# Reshaping a nanobody against the ribonuclease VapC

The starting design is a nanobody whose three binding loops, the CDRs, lie across a mostly helical face of the bacterial ribonuclease VapC.

Target: MIIADTNIFLAVLLEEPEREALIRLTSGEIVVAPEVLPYEMGNALSALVKKGRIVEDDAGRVLHYARQIPVQLKPVDIAVALSIAVSAGIYAYDAYFIQTALSFRCPLLTLDRRMRQVAQEVGVEVMEVVL

Starting nanobody: EVQLLESGGGEVQPGGSLRLSCAASGFTVSSYYMSWYRQAPGKQREWVSVISFLGRTRYAESVKGRFTISRDNAKNTLYLQMSSLRAEDTAVYYCVRLPPILLGISVGGETYWGQGTLVTVKP

Folding the sequences together gives this model.
């Protein structure tokens, strides 16, 4: 069981250099995320279109394939997550993933250095991504 | 209802060119990973090329620079342009719809294979 950050999903779906490593690392694992994941995906895709990094048709295809990833969406203890976010100076959305990893005692998979640091500080195992 | 119908195979001289076509029905080609595989007599099937739903292409090292995968979304058709053909390219070529390979436990659908089209490169 692995908690995957939003950037993990995007790296696979947008065919970033990390794609193959992430597929290997998660192979045969149950992927878990907080319930906010679909909304973060939508927000991230819209931002990429606005920045001209992808076109609108590609964003639609990415979302279509994102829905085919078998993800267990879990409710979050918002009070605990908010405490983490305020204490570490990170956004609450990032803390939801860290809190989910704490709640299920599962390793966190993220490409974000700040999330890795905060997760380690609160006792969450963070998976290493080697290209 | 998924069907993949290959055409364009035949006999060709070394150094020649052929264009394979794969007419797809029951789904939209541009929404899937589409691939070409080949099987030479007495050998296992081997991967040749793939085009992703984002239109990115990859090739087996043995065909890189000589083969080009493409698609025509209006005709719902996949292509393989083969050039600088060699005797070792002699095989039955298959059009393939791949299940998505994504994170975690793969819940991908079936791999769909066409019937194949024979390419013979004469010595």

Numbering runs sequentially along each chain, not by an antibody scheme. Binder CDR1 and CDR2 meet a largely polar region around target Glu15, Arg19, Arg61 and Tyr65. From CDR3, Leu103 reaches into a hydrophobic patch that includes target Phe9, Val12, Leu22 and Ile69.

All structures and binding outcomes here are computer predictions, not measurements. Each mutant is built on, and compared with, the incumbent, the best design so far.

## S30R/F53Y

What comes of a positive charge in CDR1 and an added hydroxyl in CDR2? A predicted gain, making this mutant the incumbent. Binder Ser30 only grazes target Arg61, whereas Arg30 rests against it, despite their like charges, and forms a salt bridge with target Asp58. Binder Tyr53 keeps the phenylalanine's contact with target Tyr65, trading those with Arg61 and Val62 for a hydrogen bond to the Leu13 backbone. Either replacement could be responsible.

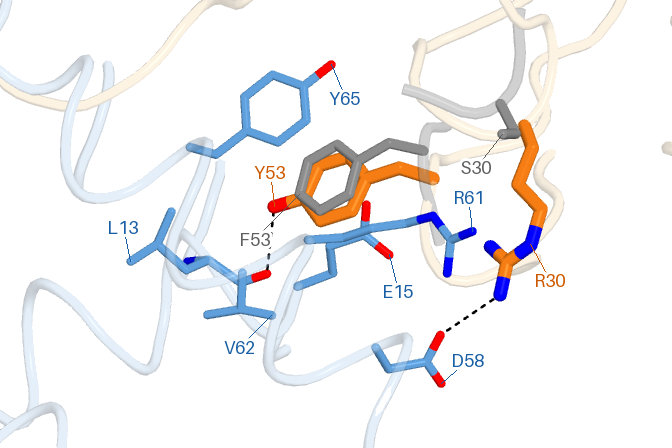
F53Y and S30R, with old side chains gray, new ones orange, and target residues including Leu13, Asp58, Arg61 and Tyr65 blue. In every panel, a dashed line is a polar contact in that particular model; the text counts only contacts that most of the models share.

## S31M/Y53H

How do methionine at binder position 31 and histidine at 53 fare? They bring a predicted loss. Both retain the earlier hydrogen bonds, and Met31 adds packing against target Arg61 and His64. However, binder Arg30 loses its salt bridge and Tyr33 its hydrogen bond to target Arg19, which may outweigh the new contacts.

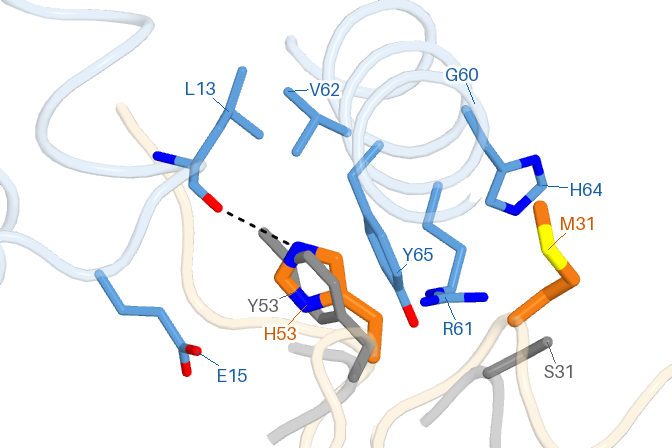
Y53H and S31M beside target Leu13, Arg61, His64 and Tyr65.

## L103H/I105V

What if CDR3 takes histidine at 103 and valine at 105? The predicted loss is large, and the mutant cannot be placed reliably. In the incumbent, Leu103 occupies the hydrophobic patch and Ile105 pairs backbones with target Glu29. A polar ring plausibly suits that patch poorly, though the valine may contribute.

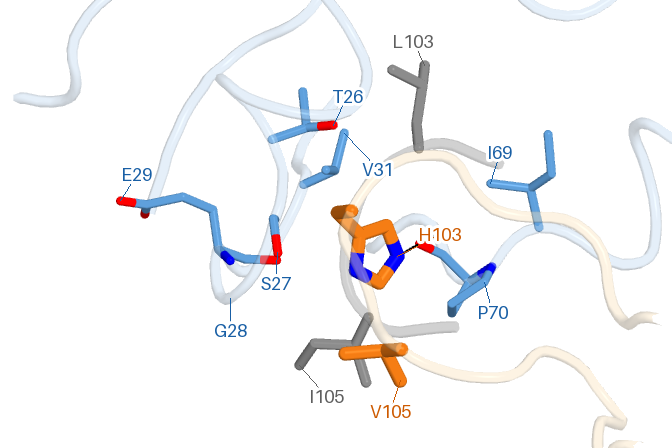
L103H and I105V with target Thr26, Glu29, Ile69 and Pro70.

## S31D/S52T/R56T/I101P

Do an aspartate, two threonines and a proline help or hinder? Together they yield a predicted gain and are carried forward. Binder Asp31 adds a salt bridge to target Arg61. Binder Thr52 keeps the serine's hydrogen bond to target Glu15 and adds packing, while Thr56 bonds to that glutamate in place of the arginine's backbone contacts. Binder Pro101 preserves the isoleucine's contacts with target Arg19 and Ile23, and may stiffen CDR3.

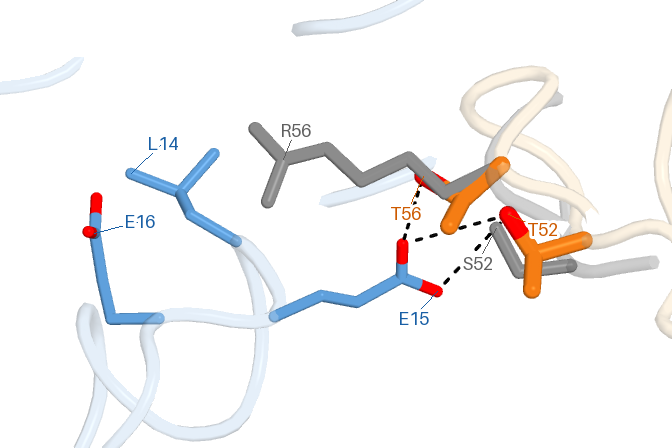
R56T and S52T next to target Leu14, Glu15 and Glu16.

## D31L/Y32R/P100N/I105V

Where do these paired replacements in CDR1 and CDR3 lead? To a large predicted loss, with no dependable binding mode. Binder Leu31 cannot form the aspartate's salt bridge, and polar Asn100 replaces a proline resting on target Tyr65, which binder Tyr32 only brushes. Both changes could hurt, but none of the four is isolated.

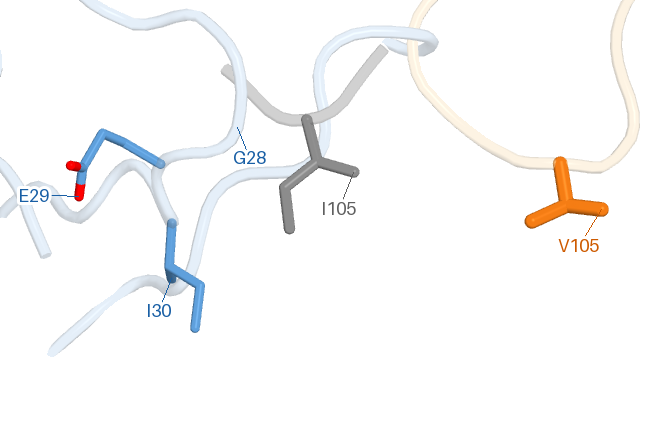
I105V overlaid on the earlier design's pose, near target Gly28, Glu29 and Ile30.

## Y53M/L54E/L103E/I105Y

What happens when two binder leucines become glutamates, alongside a new methionine and tyrosine? A large predicted loss follows, and the docking is uncertain. Binder Leu54 normally lies against target Glu15 and Asp58, which would likely repel an acid, while Glu103 would bring charge into the hydrophobic patch. The binder also gives up the Tyr53 hydroxyl.

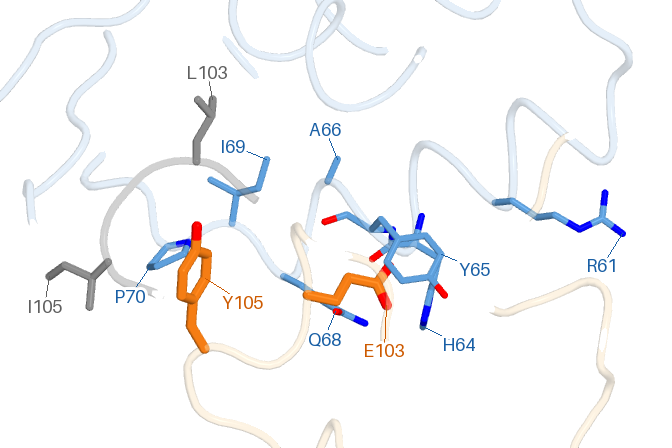
L103E and I105Y laid onto the earlier pose, with target Tyr65, Gln68, Ile69 and Pro70.

## R30Q/L103K/G104D

How does the binder respond to glutamine at 30 and opposite charges at 103 and 104? With a large predicted loss and no settled placement. Glutamine cannot reproduce the salt bridge to target Asp58, and burying lysine is probably costly. Aspartate might also constrain the loop where binder Gly104 bonds to target Thr26.

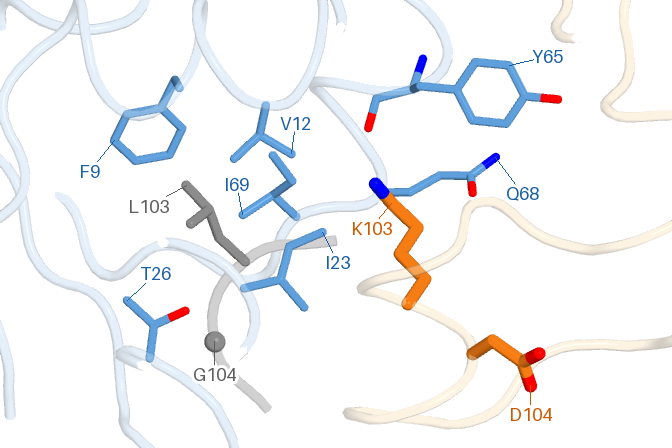
L103K and G104D on the earlier pose, among target Phe9, Val12, Thr26 and Ile69.

## D31E/L54Q/T56N

Does it matter if the acid at binder position 31 lengthens and CDR2 takes two amides? It does, and the predicted loss is large. Although its charge is unchanged, Glu31 misses the salt bridge to target Arg61, suggesting that geometry matters. Binder Gln54 stays against target Glu15 but loses the leucine's contacts with Leu14 and Asp58. Binder Asn56 maintains the threonine's hydrogen bond.

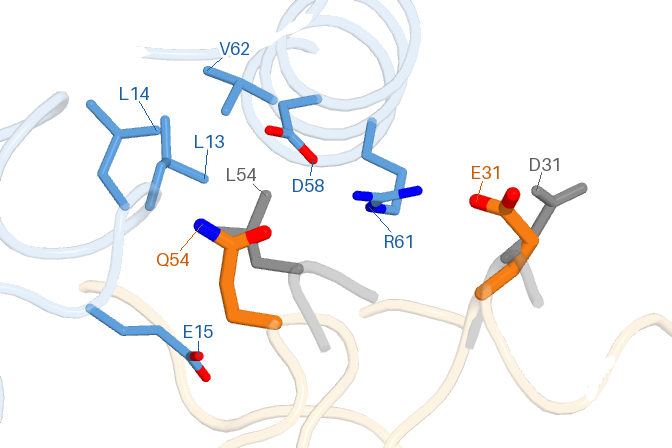
L54Q and D31E near target Leu14, Glu15, Asp58 and Arg61.

## T52N/P101G

What about asparagine at binder position 52 and glycine at 101? This gives a large predicted loss, without a trustworthy complex. The incumbent's Thr52 fits against target Glu15, and its Pro101 contacts target Arg19 and Ile23. Asparagine may fit less well, while glycine removes a packing surface and could loosen the loop.

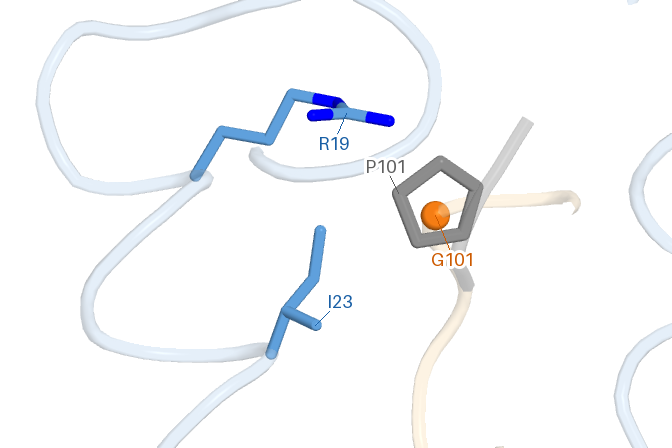
P101G with target Arg19 and Ile23.

## R30D/L103P/I105G

What follows a charge reversal in CDR1, plus proline and glycine in CDR3? Predicted binding is about unchanged, so the incumbent stays. Binder Asp30 exchanges the salt bridge for a backbone hydrogen bond with target Arg61. Binder Pro103 covers less of the patch but still touches target Val12, Thr26 and Ile69, while Gly105 abandons the pairing with target Glu29. New contacts from binder Ser106 to target Pro70, and binder Gly109 to target Gln68, may compensate.

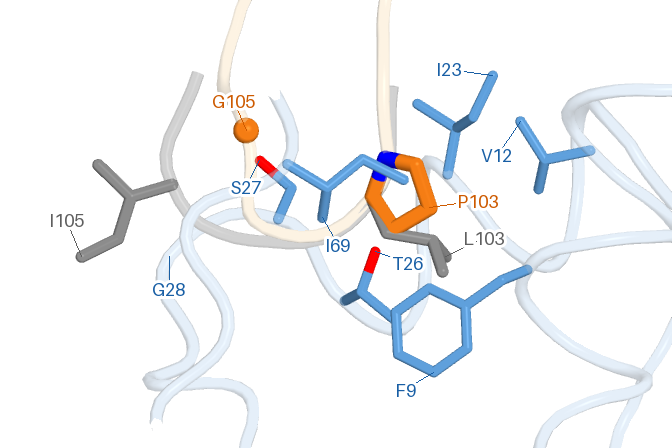
L103P and I105G beside target Val12, Thr26, Ser27 and Ile69.

## P100M/L103S

Which way do methionine at 100 and serine at 103 move the binder? Toward a large predicted loss, with its position unresolved. Methionine replaces the proline against target Tyr65. Serine is small and polar, so it probably cannot cover the hydrophobic patch as leucine or even proline does.

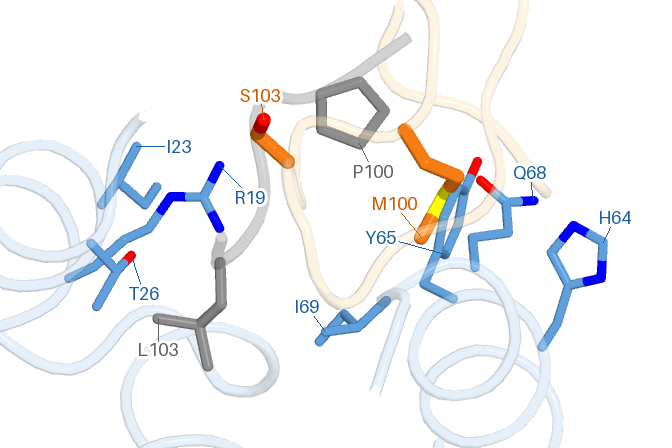
L103S and P100M superimposed on the earlier pose, with target Ile23, Thr26, Tyr65 and Ile69.

## Y33W/P100I/E110P

What do tryptophan at binder position 33, isoleucine at 100 and proline at 110 produce? A predicted gain and a new incumbent. Trp33 swaps the tyrosine's hydrogen bond to target Glu15 for packing on Arg19, and broad aromatic rings often pair well with arginine. Ile100 keeps the contact with target Tyr65, while position 110 makes no lasting contact before or after.

CDR3 also resettles. Its Leu102 and Val107 pick up target Tyr65 and its Ile105 reaches target Pro70, as some contacts with target Ile23, Thr26 and Ile69 lapse. The credit belongs to the combination.

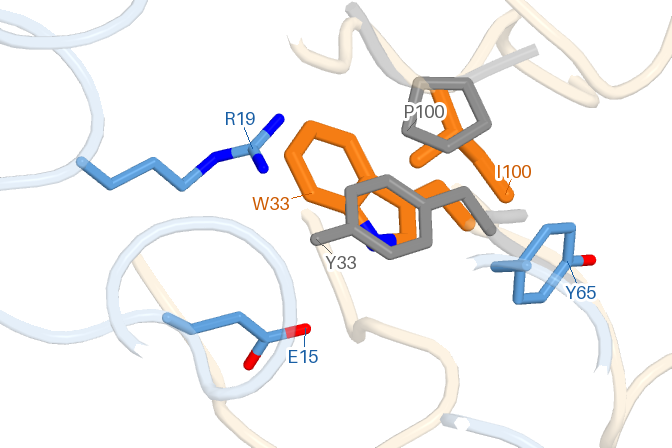
Y33W and P100I with target Glu15, Arg19 and Tyr65.

## R30Q/D31F/T52Y/Y53I

How do four uncharged replacements across CDR1 and CDR2 compare? They cause a large predicted loss, leaving no credible pose. The binder gives up the side chains that bond to target Asp58, Arg61 and Leu13, and its Tyr52 may be too bulky beside target Glu15.

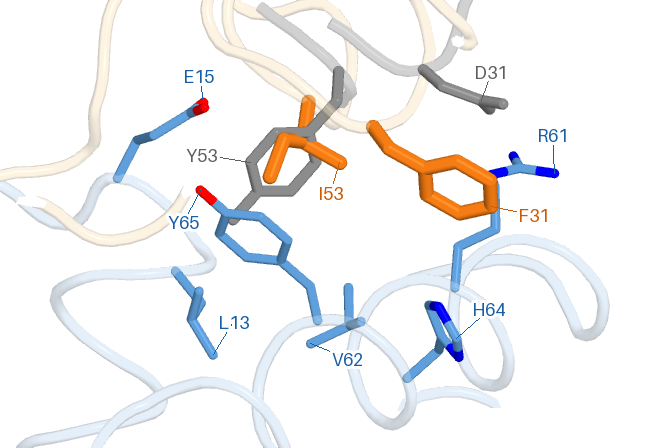
Y53I and D31F near target Leu13, Arg61 and Tyr65.

## L102N/L103V/G104E

What if three consecutive CDR3 residues become asparagine, valine and glutamate? The result is a large predicted loss. Binder Val103 remains in the hydrophobic patch and Glu104 even adds contacts. But binder Asn102 loses the leucine's packing on target Tyr65, and Pro101 its backbone bond to target Arg19, which may matter more.

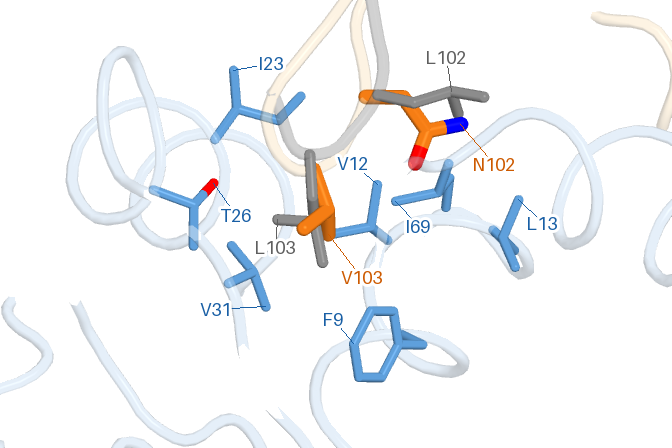
L103V and L102N among target Phe9, Val12, Thr26 and Ile69.

## R30S/I105G

What is the effect of restoring binder Ser30 and placing glycine at 105? Essentially no predicted change, and the incumbent remains. Serine hydrogen-bonds to target Arg61 instead of bridging to Asp58, and glycine lets go of target Pro70. Neither binder Arg30 nor Ile105 appears essential.

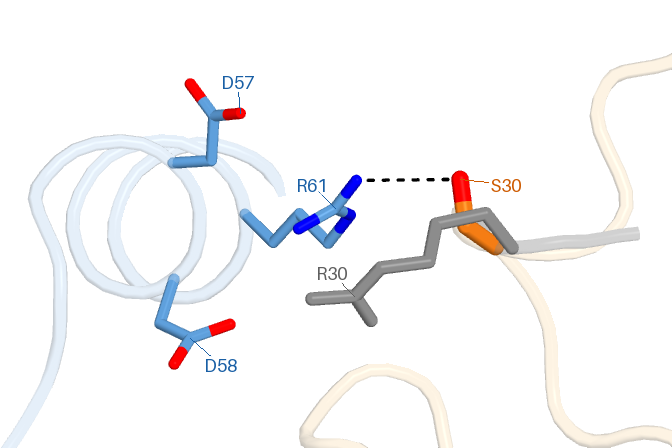
R30S beside target Asp57, Asp58 and Arg61.

## I100W/V107D

How does CDR3 fare with tryptophan at 100 and aspartate at 107? It suffers a large predicted loss. Binder Trp100 still meets target Tyr65, but Asp107 loses the valine's contacts with target Tyr65 and Gln68. Binder Leu102 also leaves Tyr65, suggesting a disrupted hydrophobic cluster. Farther away, binder Trp33 shifts from target Arg19 to Glu15, and binder Thr56 loses its hydrogen bond.

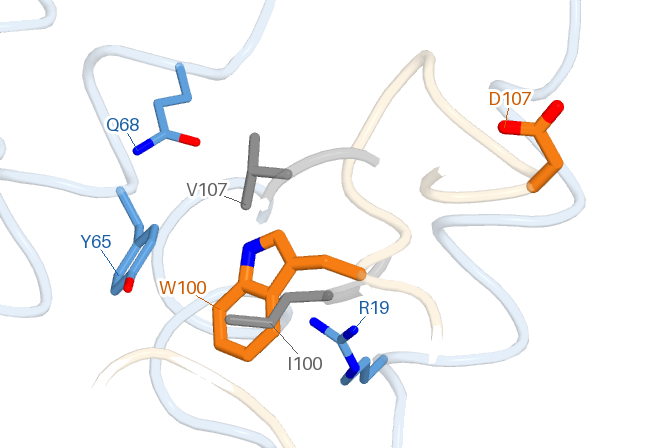
I100W and V107D with target Arg19, Tyr65 and Gln68.

## R30K/D31N/L102Q/L103W

What do lysine and asparagine in CDR1 do alongside glutamine and tryptophan in CDR3? They bring a large predicted loss. Binder Trp103 contacts the hydrophobic patch broadly, but Gln102 only skims target Tyr65 and Ile69, where leucine packs. Binder Asn31 lacks the salt bridge to target Arg61, and Lys30 pairs with target Asp57 instead of Asp58. Broader packing at 103 apparently cannot make up for these changes.

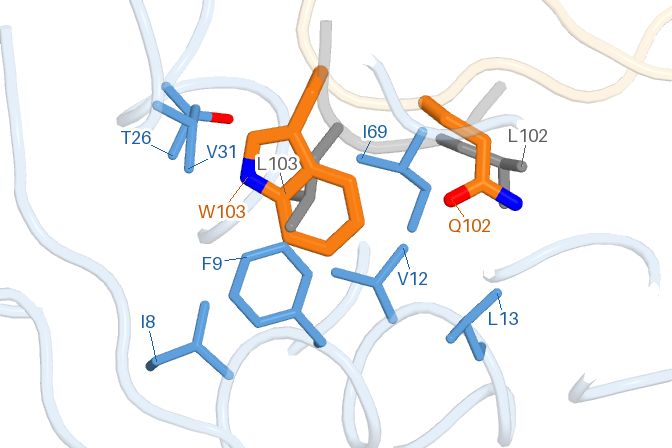
L103W and L102Q among target Ile8, Phe9, Val12 and Ile69.

## The resulting design and what VapC asks of a binder

The best design overall is the Y33W/P100I/E110P mutant, which also carries S30R/F53Y and S31D/S52T/R56T/I101P. It shows a large predicted gain over the start, with moderate confidence in the modelled interface.

Final nanobody: EVQLLESGGGEVQPGGSLRLSCAASGFTVRDYWMSWYRQAPGKQREWVSVITYLGTTRYAESVKGRFTISRDNAKNTLYLQMSSLRAEDTAVYYCVRLPIPLLGISVGGPTYWGQGTLVTVKP

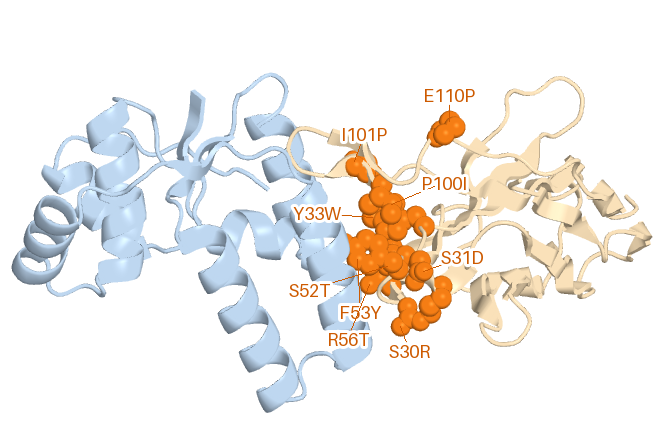
The whole final complex, with the target pale blue, the binder pale orange and side chains that differ from the start as orange spheres.

Because replacements always come in groups, preferences at single positions are inferences. In CDR3, the predictions favor nonpolar side chains: Leu103 in the patch around target Phe9 and Val12, and binder Ile100, Leu102 and Val107 around target Tyr65. Binder Pro101 and, from CDR1, Trp33 engage target Arg19.

On the polar side, they favor the binder's short, acidic Asp31 facing target Arg61, and its compact Thr52 and Thr56 bonding to target Glu15. Binder Tyr53 supplies a hydrogen bond to the target backbone, with nonpolar Leu54 packed alongside. Binder positions 30 and 105 appear more forgiving.

The predictions disfavor combinations that put polar or charged side chains at binder positions 54, 102, 103 or 107, give up the Asp31 salt bridge, or introduce glycine at 101.